# Side-chain swaps in a minibinder against tubulin-specific chaperone A

Target, tubulin-specific chaperone A from leotiomyceta: MAPPSRISIATGSLNRLVKEEASYHREQRQQQDSITKLEQGQSSDENAEYQLRQERKALEETKALFPRLRLQIQEARAKLEQQLEDEGQGGQSTAEEITKAKEAVAASLVAEREIR

Starting binder, 64 residues: SLSRAERFRRRITREITADAVRIYRESGSDEAFLLYVVEDFLAFGIQPNEESAREAARRLLARV

The predicted pose of the binder on its target:
């Protein structure tokens, strides 16, 4: 089996970063929903105030991940864009690898806009 | 307890390593293993530069 190409690896890295960011946004939404339920008094647990405090702390920790993830996505996208530009100068990548790389760049830009 | 950022870093490192081992076993290529680990360690900020990522990759390969 031939080793994977550099562009294919970079494509996978960018896609993995975007997938992880989306996963943390889902977790953030779940945490926000839990906080809303606790604030409305839907729990009869005497520990509701403690649970609310713990859930708010978890939300803040989740939110703290996004600035670094966002920079990592921007950097991975820039690297892949540079590799795509280099391919225009006579690279060795297959058409399918180039298509997948362009799709990964596009998906990362869509994700960035939807978060903004 | 571990922060969420540290849990993320550990999980992604473990996933990258598992994928690299699979690539190594399928290809028989030290170079493929090293390239895969270096690129992902840089992309996820696990290592700060290519030299340190390469050194970490070599240490991982030695354990395979």
């Amino acid at each position: 089996m031939a080793p994977p190409s550099r562009i294919s690896i970079a494509t996978g890295s960018l896609n993995r970063l975007v997938k992880e960011e989306a996963s943390y946004h889902r977790e953030q939404r779940q945490q926000q929903d839990s906080i809303t339920k606790l604030e409305q008094g839907q729990s009869s647990d005497e520990n509701a105030e403690y649970q609310l405090r713990q859930e708010r702390k978890a939300l803040e920790e989740t939110k703290a991940l996004f600035p670094r993830l966002r920079l990592q996505i921007q950097e991975a996208r820039a690297k892949l864009e540079q590799q795509l530009e280099d391919e225009g100068q006579g690279g060795q990548s297959t058409a399918e690898e180039i298509t997948k790389a362009k799709e990964a760049v596009a998906a990362s830009l869509v994700a960035e806009r939807e978060i903004r | 307890s571990l922060s969420r950022a540290e849990r993320f870093r550990r999980r992604i490192t473990r996933e990258i390593t598992a994928d690299a081992v699979r690539i190594y076993r399928e290809s028989g290529s030290d170079e493929a293993f090293l390239l895969y680990v270096v690129e992902d360690f840089l992309a996820f900020g696990i290592q700060p530069n290519e030299e340190s990522a390469r050194e970490a990759a070599r240490r991982l390969l030695a354990r395979v």

The site on the target begins with an N-terminal loop, Met1 to Pro4, and continues along a helical surface that includes Arg6, Ile9, Ser13, Arg16, Leu17, Glu20, Tyr24 and Glu27. A second helical stretch contributes residues from Ala58 to Lys79. All structures and binding outcomes here come from computed models of the complex, not from measurements. Each mutant is made from the best design so far and compared with it.

## Phe8 to His and Phe44 to Trp

Here's what Phe8 to His and Phe44 to Trp do to this binder: they leave predicted affinity about unchanged. Helix 1 gets a more polar ring and helix 2 a larger one, but neither design can be placed reliably on the target. The starting design stays.

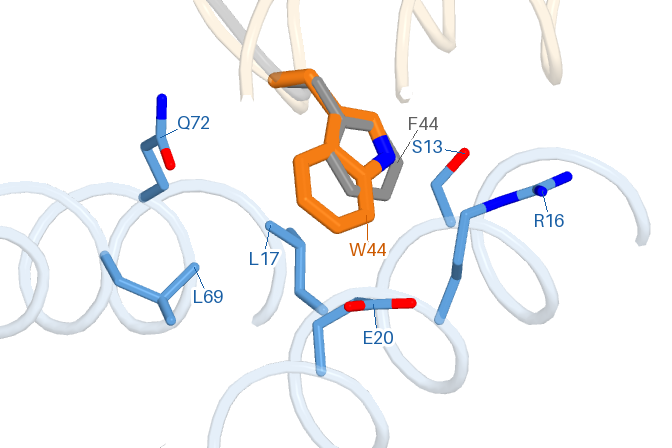
Phe44 to Trp, with the old side chain in gray, the new one in orange and target residues including Arg16, Leu17 and Gln72 in blue. Here and below, any dashes link polar atoms that lie close in one sampled model; the discussion ignores those that don't recur across predictions.

## Arg4 to Leu and Glu26 to Leu

The binding outlook for Arg4 to Leu with Glu26 to Leu is likely negative. Both swaps trade a charge on helix 1 for a hydrophobic side chain. With no dependable pose and two simultaneous changes, the cause is unclear. Both are dropped.

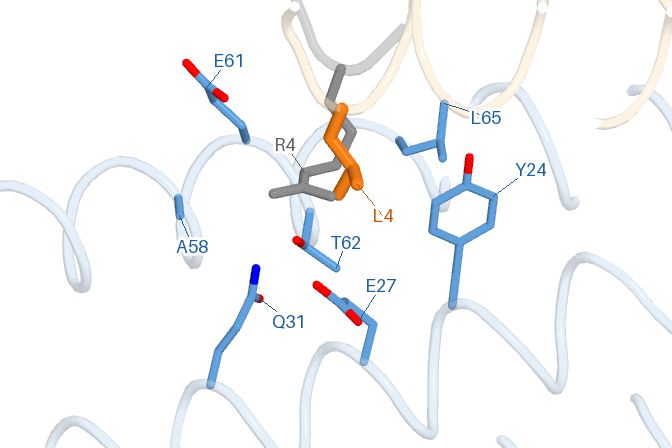
Arg4 to Leu, near target Tyr24, Glu27, Glu61 and Leu65.

## Asp30 to Pro

If Asp30 is swapped to Pro, the binder is expected to bind about equally well. Proline is often tolerated at the start of a helix, which may apply here in helix 2, although the docking remains uncertain. Asp30 stays.

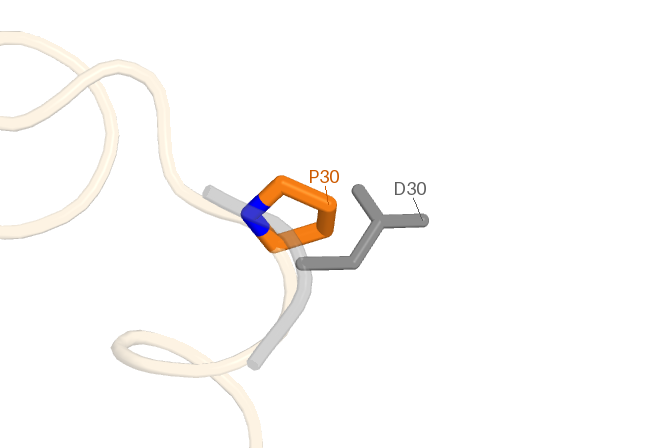
Asp30 to Pro, with no target residue near enough to draw.

## Arg11 to Lys and Gly45 to Arg

With Arg11 to Lys and Gly45 to Arg in place, the modelled binder roughly matches the best design so far. Helix 1 keeps a positive charge, and a flexible loop position gains one. There are no trustworthy contacts to compare, and neither swap is kept.

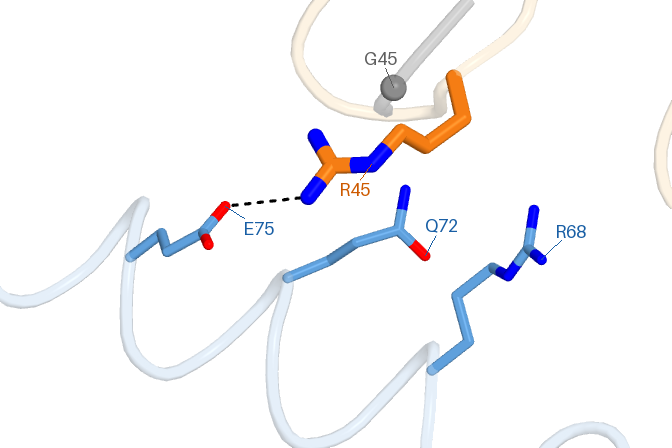
Gly45 to Arg, near target Arg68, Gln72 and Glu75.

## Glu39 to Leu

Swapping Glu39 to Leu lowers predicted affinity. Helix 2 loses a carboxylate, so the charge may be useful, but neither model settles on a pose that could show why. Glu39 stays.

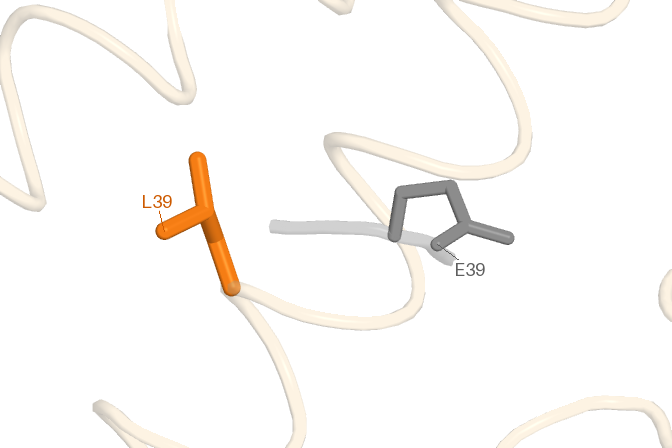
Glu39 to Leu, with the old binder laid onto the new pose and no target residue within drawing range.

## Glu15 to Asp

For Glu15 to Asp, the binding outlook is likely neutral. This helix 1 side chain shortens by one carbon and keeps its charge. The binder's placement is still unresolved, and the swap is set aside.

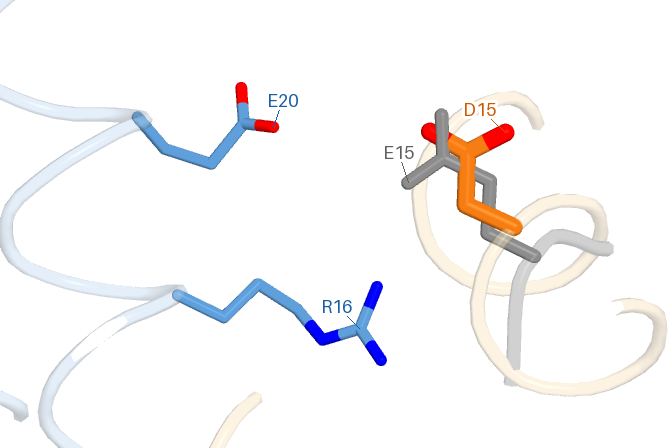
Glu15 to Asp, near target Arg16 and Glu20.

## Arg4 to Thr and Glu39 to Asp

If Arg4 becomes Thr and Glu39 becomes Asp, the binder is predicted to bind about as well as before. Helix 1 loses a positive charge, while helix 2 keeps a shorter acid. Without a settled pose, the tie says little about either position. Neither swap is kept.

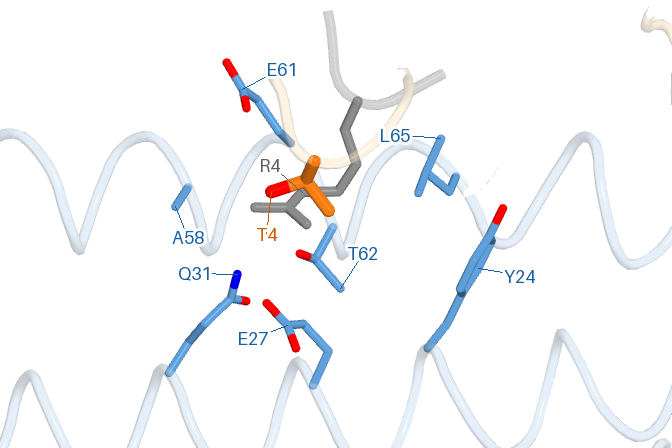
Arg4 to Thr, near target Tyr24, Glu27, Glu61 and Thr62.

## Ser3 to Thr and Ala32 to Gly

With Ser3 to Thr and Ala32 to Gly in place, the binder is predicted to outbind the best design so far. It now takes a defined position on the target. Thr3, in a loop, makes no lasting contact, while Gly32 in helix 2 just grazes target Pro3 and Pro4. Removing a methyl group may let the helix settle beside those prolines, but the effects of the two swaps cannot be separated. Both are carried forward.

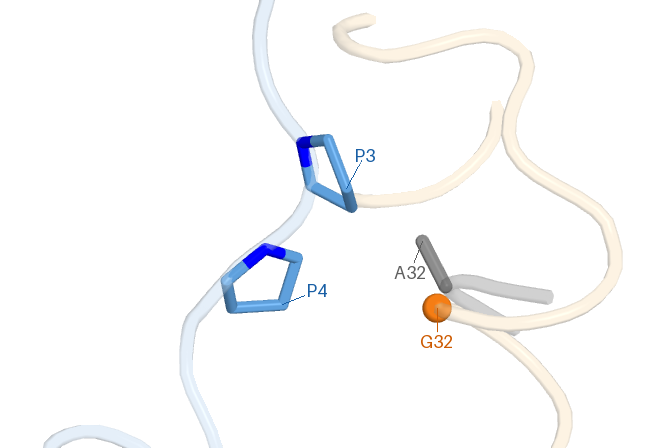
Ala32 to Gly, near target Pro3 and Pro4.

## Ile12 to Val and Phe44 to Leu

Together, Ile12 to Val and Phe44 to Leu sharply lower predicted affinity. Ile12 in helix 1 rests against target Glu20. Phe44 in helix 2 lies on target Arg16 and Leu17, with a backbone hydrogen bond to Gln72. The mutant loses its defined pose, perhaps because one or both smaller side chains underfill the interface. Both swaps are dropped.

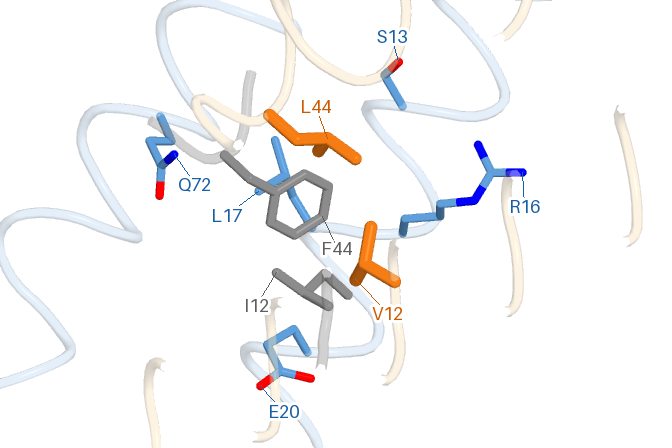
Ile12 to Val and Phe44 to Leu, near target Arg16, Leu17, Glu20 and Gln72.

## Glu15 to Ile

The predicted binding outlook for Glu15 to Ile is strongly negative. Glu15 forms a salt bridge with target Arg16, though it also sits near the like charge of target Glu20. Isoleucine removes both interactions, and the binder no longer docks reliably. The bridge seems to be worth more than the repulsion costs, and Glu15 stays.

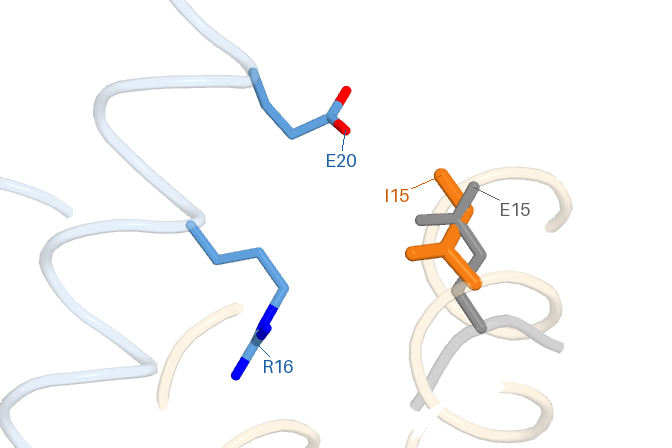
Glu15 to Ile, near target Arg16 and Glu20.

## Ser27 to Thr

If Ser27 is swapped to Thr, the binder is expected to bind better. At the end of helix 1, serine only brushes target Met1, Ala2 and Pro3, whereas threonine nestles against them. Its extra methyl group probably suits this nonpolar stretch, and the hydroxyl is retained. Thr27 is carried forward.

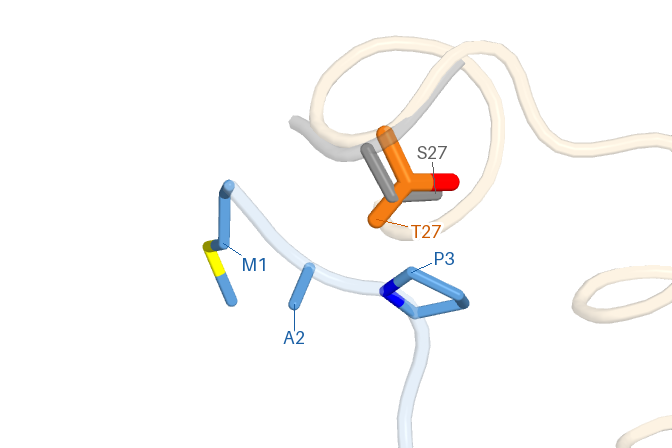
Ser27 to Thr, near target Met1, Ala2 and Pro3.

## Arg11 to Ile

With Arg11 to Ile in place, the modelled binder falls far short of the best design so far. Arg11 forms a salt bridge with target Glu20, while the shorter, uncharged isoleucine finds no steady partner. Binder Arg4 also loses its packing against target Tyr24 and Leu65, and Gly45 its backbone hydrogen bond to target Arg68. New contacts from binder Ile16 and Asp40 to target Arg16 apparently cannot compensate. Arg11 stays.

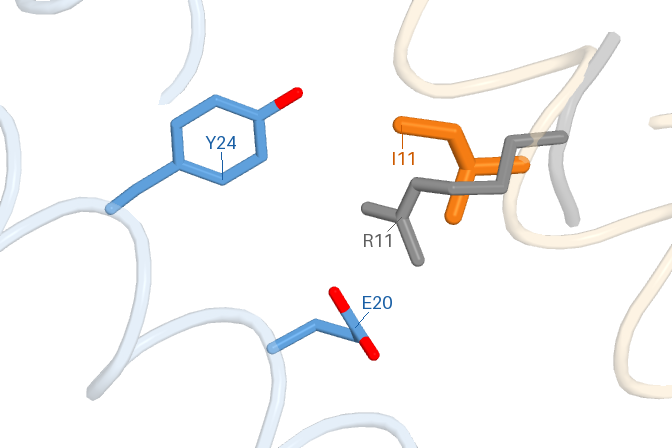
Arg11 to Ile, near target Glu20 and Tyr24.

## Phe8 to Tyr and Ser29 to Ala

Here's what Phe8 to Tyr and Ser29 to Ala do: they lower predicted affinity. Tyr8 keeps the ring's contacts with target Glu20 and Tyr24 but loses Leu69, and loop residue 29 lets go of target Pro3. Binder Arg9 also comes close to the like charge of target Arg68. Either swap could be responsible, and both are dropped.

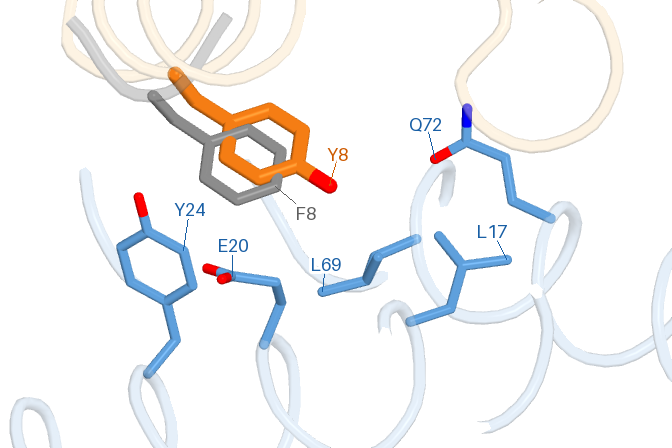
Phe8 to Tyr, near target Glu20, Tyr24 and Leu69.

## Glu15 to Asn

For Glu15 to Asn, the computed binding outlook is strongly negative. Asparagine holds no stable contact, so the salt bridge to target Arg16 disappears. Binder Asp19 loses its bridge to that arginine too, although Asp40 gains one. Binder Arg4 and Thr27 lose packing against target Tyr24 and Ala2, respectively. Taken with the isoleucine mutant, this suggests that position 15 needs a negative charge, and that polarity alone is insufficient. Glu15 stays.

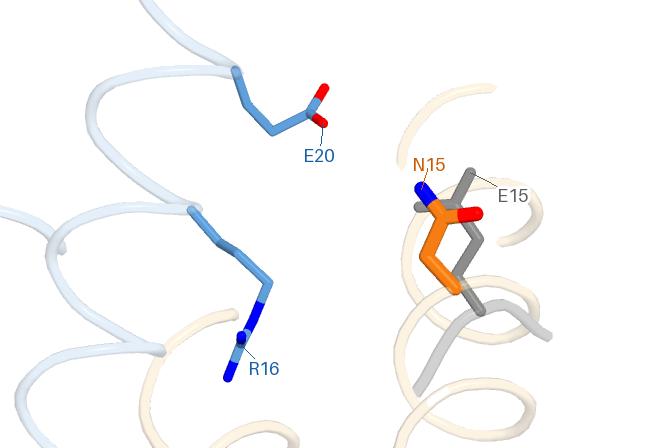
Glu15 to Asn, near target Arg16 and Glu20.

## Leu35 to Tyr

If Leu35 becomes Tyr, the binder is predicted to bind far worse. Both side chains reach from helix 2 to target Arg6 and Ile9, but the mutant loses the salt bridge between binder Glu39 and target Arg6. The larger ring may crowd that pair apart. Leu35 stays.

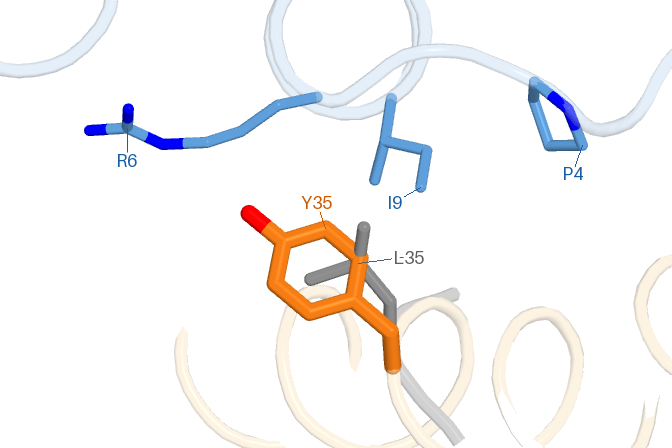
Leu35 to Tyr, near target Pro4, Arg6 and Ile9.

## Gly32 to Phe

With Gly32 to Phe in place, the binder is expected to underperform the best design so far by a wide margin. Where glycine only skims target Pro3, the ring presses against Pro3, Pro4 and Ile9. However, binder Thr27 loses target Ala2, Ser29 loses target Pro3, and Glu39 loses its bridge to target Arg6. The added bulk probably displaces its neighbours from the target. Gly32 stays.

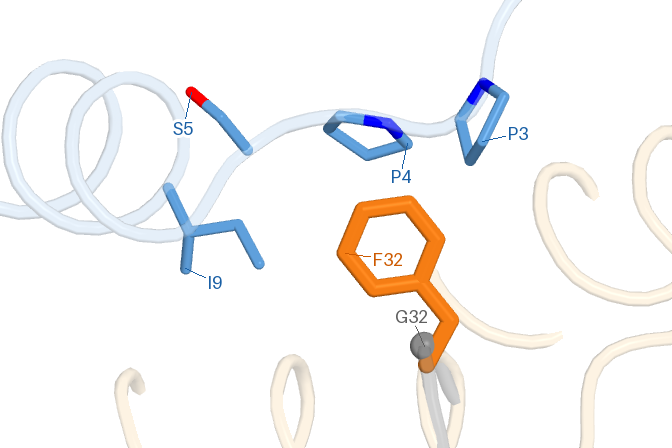
Gly32 to Phe, near target Pro3, Pro4, Ser5 and Ile9.

## Gly32 to Lys

Swapping Gly32 to Lys greatly lowers predicted affinity. A long, charged side chain now occupies the position beside target Pro3, and the pose becomes uncertain. Since a flexible chain and a rigid ring both fare poorly, lack of room is a plausible cause. The swap is dropped.

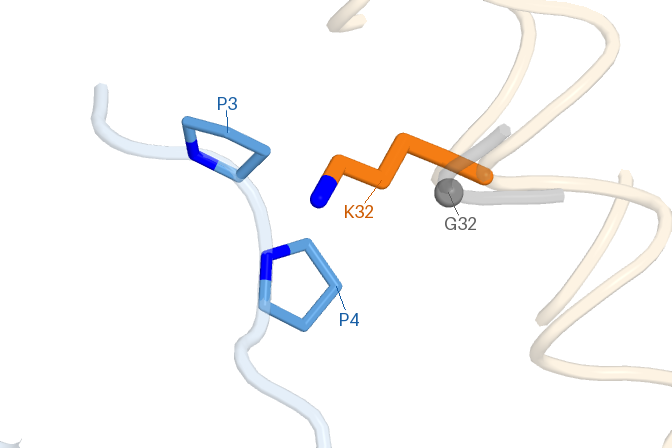
Gly32 to Lys, near target Pro3 and Pro4.

## Asp40 to Asn

The predicted binding outlook for Asp40 to Asn is strongly positive. This helix 2 residue loses its charge but keeps its shape and its hydrogen bond to target Ser13. Elsewhere, binder Arg4 gains a backbone hydrogen bond to target Glu61 and Arg11 a hydrogen bond to target Tyr24, while binder Tyr36 loses one to target Arg16. A neutral amide may be easier to bury against serine, though the local contacts do not explain so large a gain. Asn40 is carried forward.

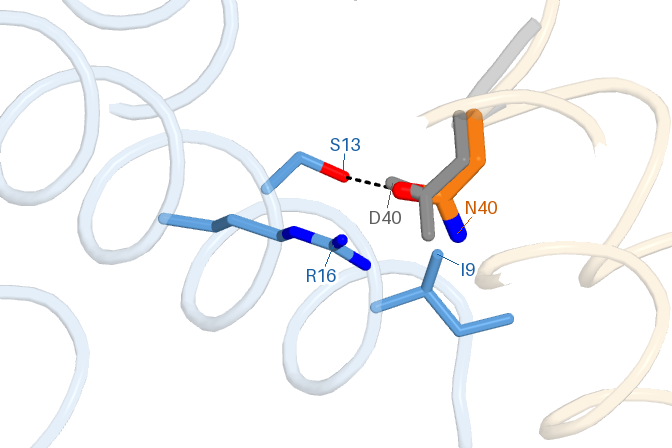
Asp40 to Asn, near target Ile9, Ser13 and Arg16.

## Phe44 to Met

If Phe44 is swapped to Met, the binder is expected to bind worse. Methionine preserves the contacts with target Arg16, Leu17 and Gln72, and binder Ile12 and Asn40 gain contacts with Arg16. However, binder Glu15 loses its salt bridge to that arginine, and Arg11 its hydrogen bond to target Tyr24. The flat ring may hold Arg16 in position better than a flexible chain does. Phe44 stays.

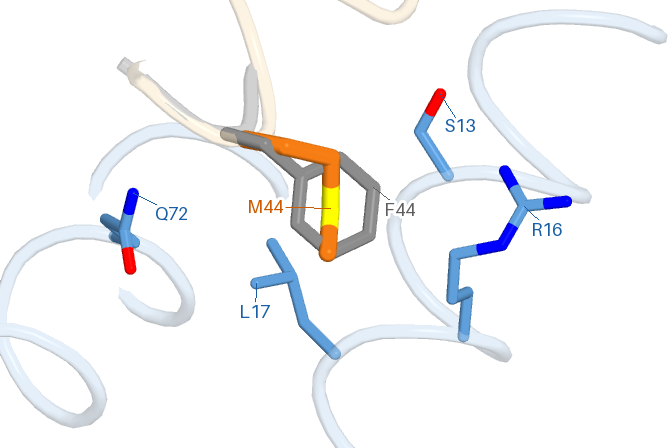
Phe44 to Met, near target Arg16, Leu17 and Gln72.

## The design with Thr3, Thr27, Gly32 and Asn40

The best design overall carries Ser3 to Thr, Ser27 to Thr, Ala32 to Gly and Asp40 to Asn. It is predicted to bind far better than the start, with a confidently modelled interface.

Final binder: SLTRAERFRRRITREITADAVRIYRETGSDEGFLLYVVENFLAFGIQPNEESAREAARRLLARV

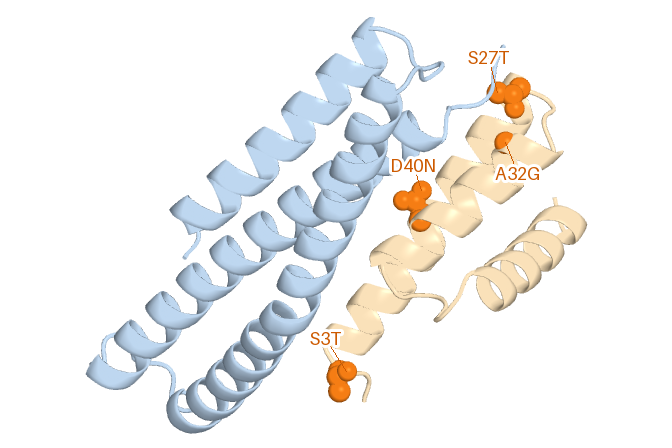
The whole final complex, with the target in pale blue, the binder in pale orange and side chains that differ from the start as orange spheres.

## What this target wants from a binder

On helix 1, the predictions favor complementary charges: Arg11 for target Glu20, and Glu15 for target Arg16. Uncharged replacements at either position are very costly. Binder Arg4 bridges to target Glu27, Phe8 lies against target Glu20, Tyr24 and Leu69, and Ile12 adds packing, although none of these three is tested alone.

Beside the target's N-terminal loop, the models favor a close fit from small residues, with threonine at binder position 27 and glycine at 32. Further along helix 2, they favor Leu35 against target Arg6 and Ile9, an acid at 39 for target Arg6 and Lys79, a neutral amide at 40 for target Ser13, and an aromatic ring at 44 over target Arg16 and Leu17.

The predictions argue against bulk at 32, tyrosine at 35 and swaps that disturb neighbouring salt bridges. A side chain can keep or even add contacts of its own while weakening the modelled interface as a whole.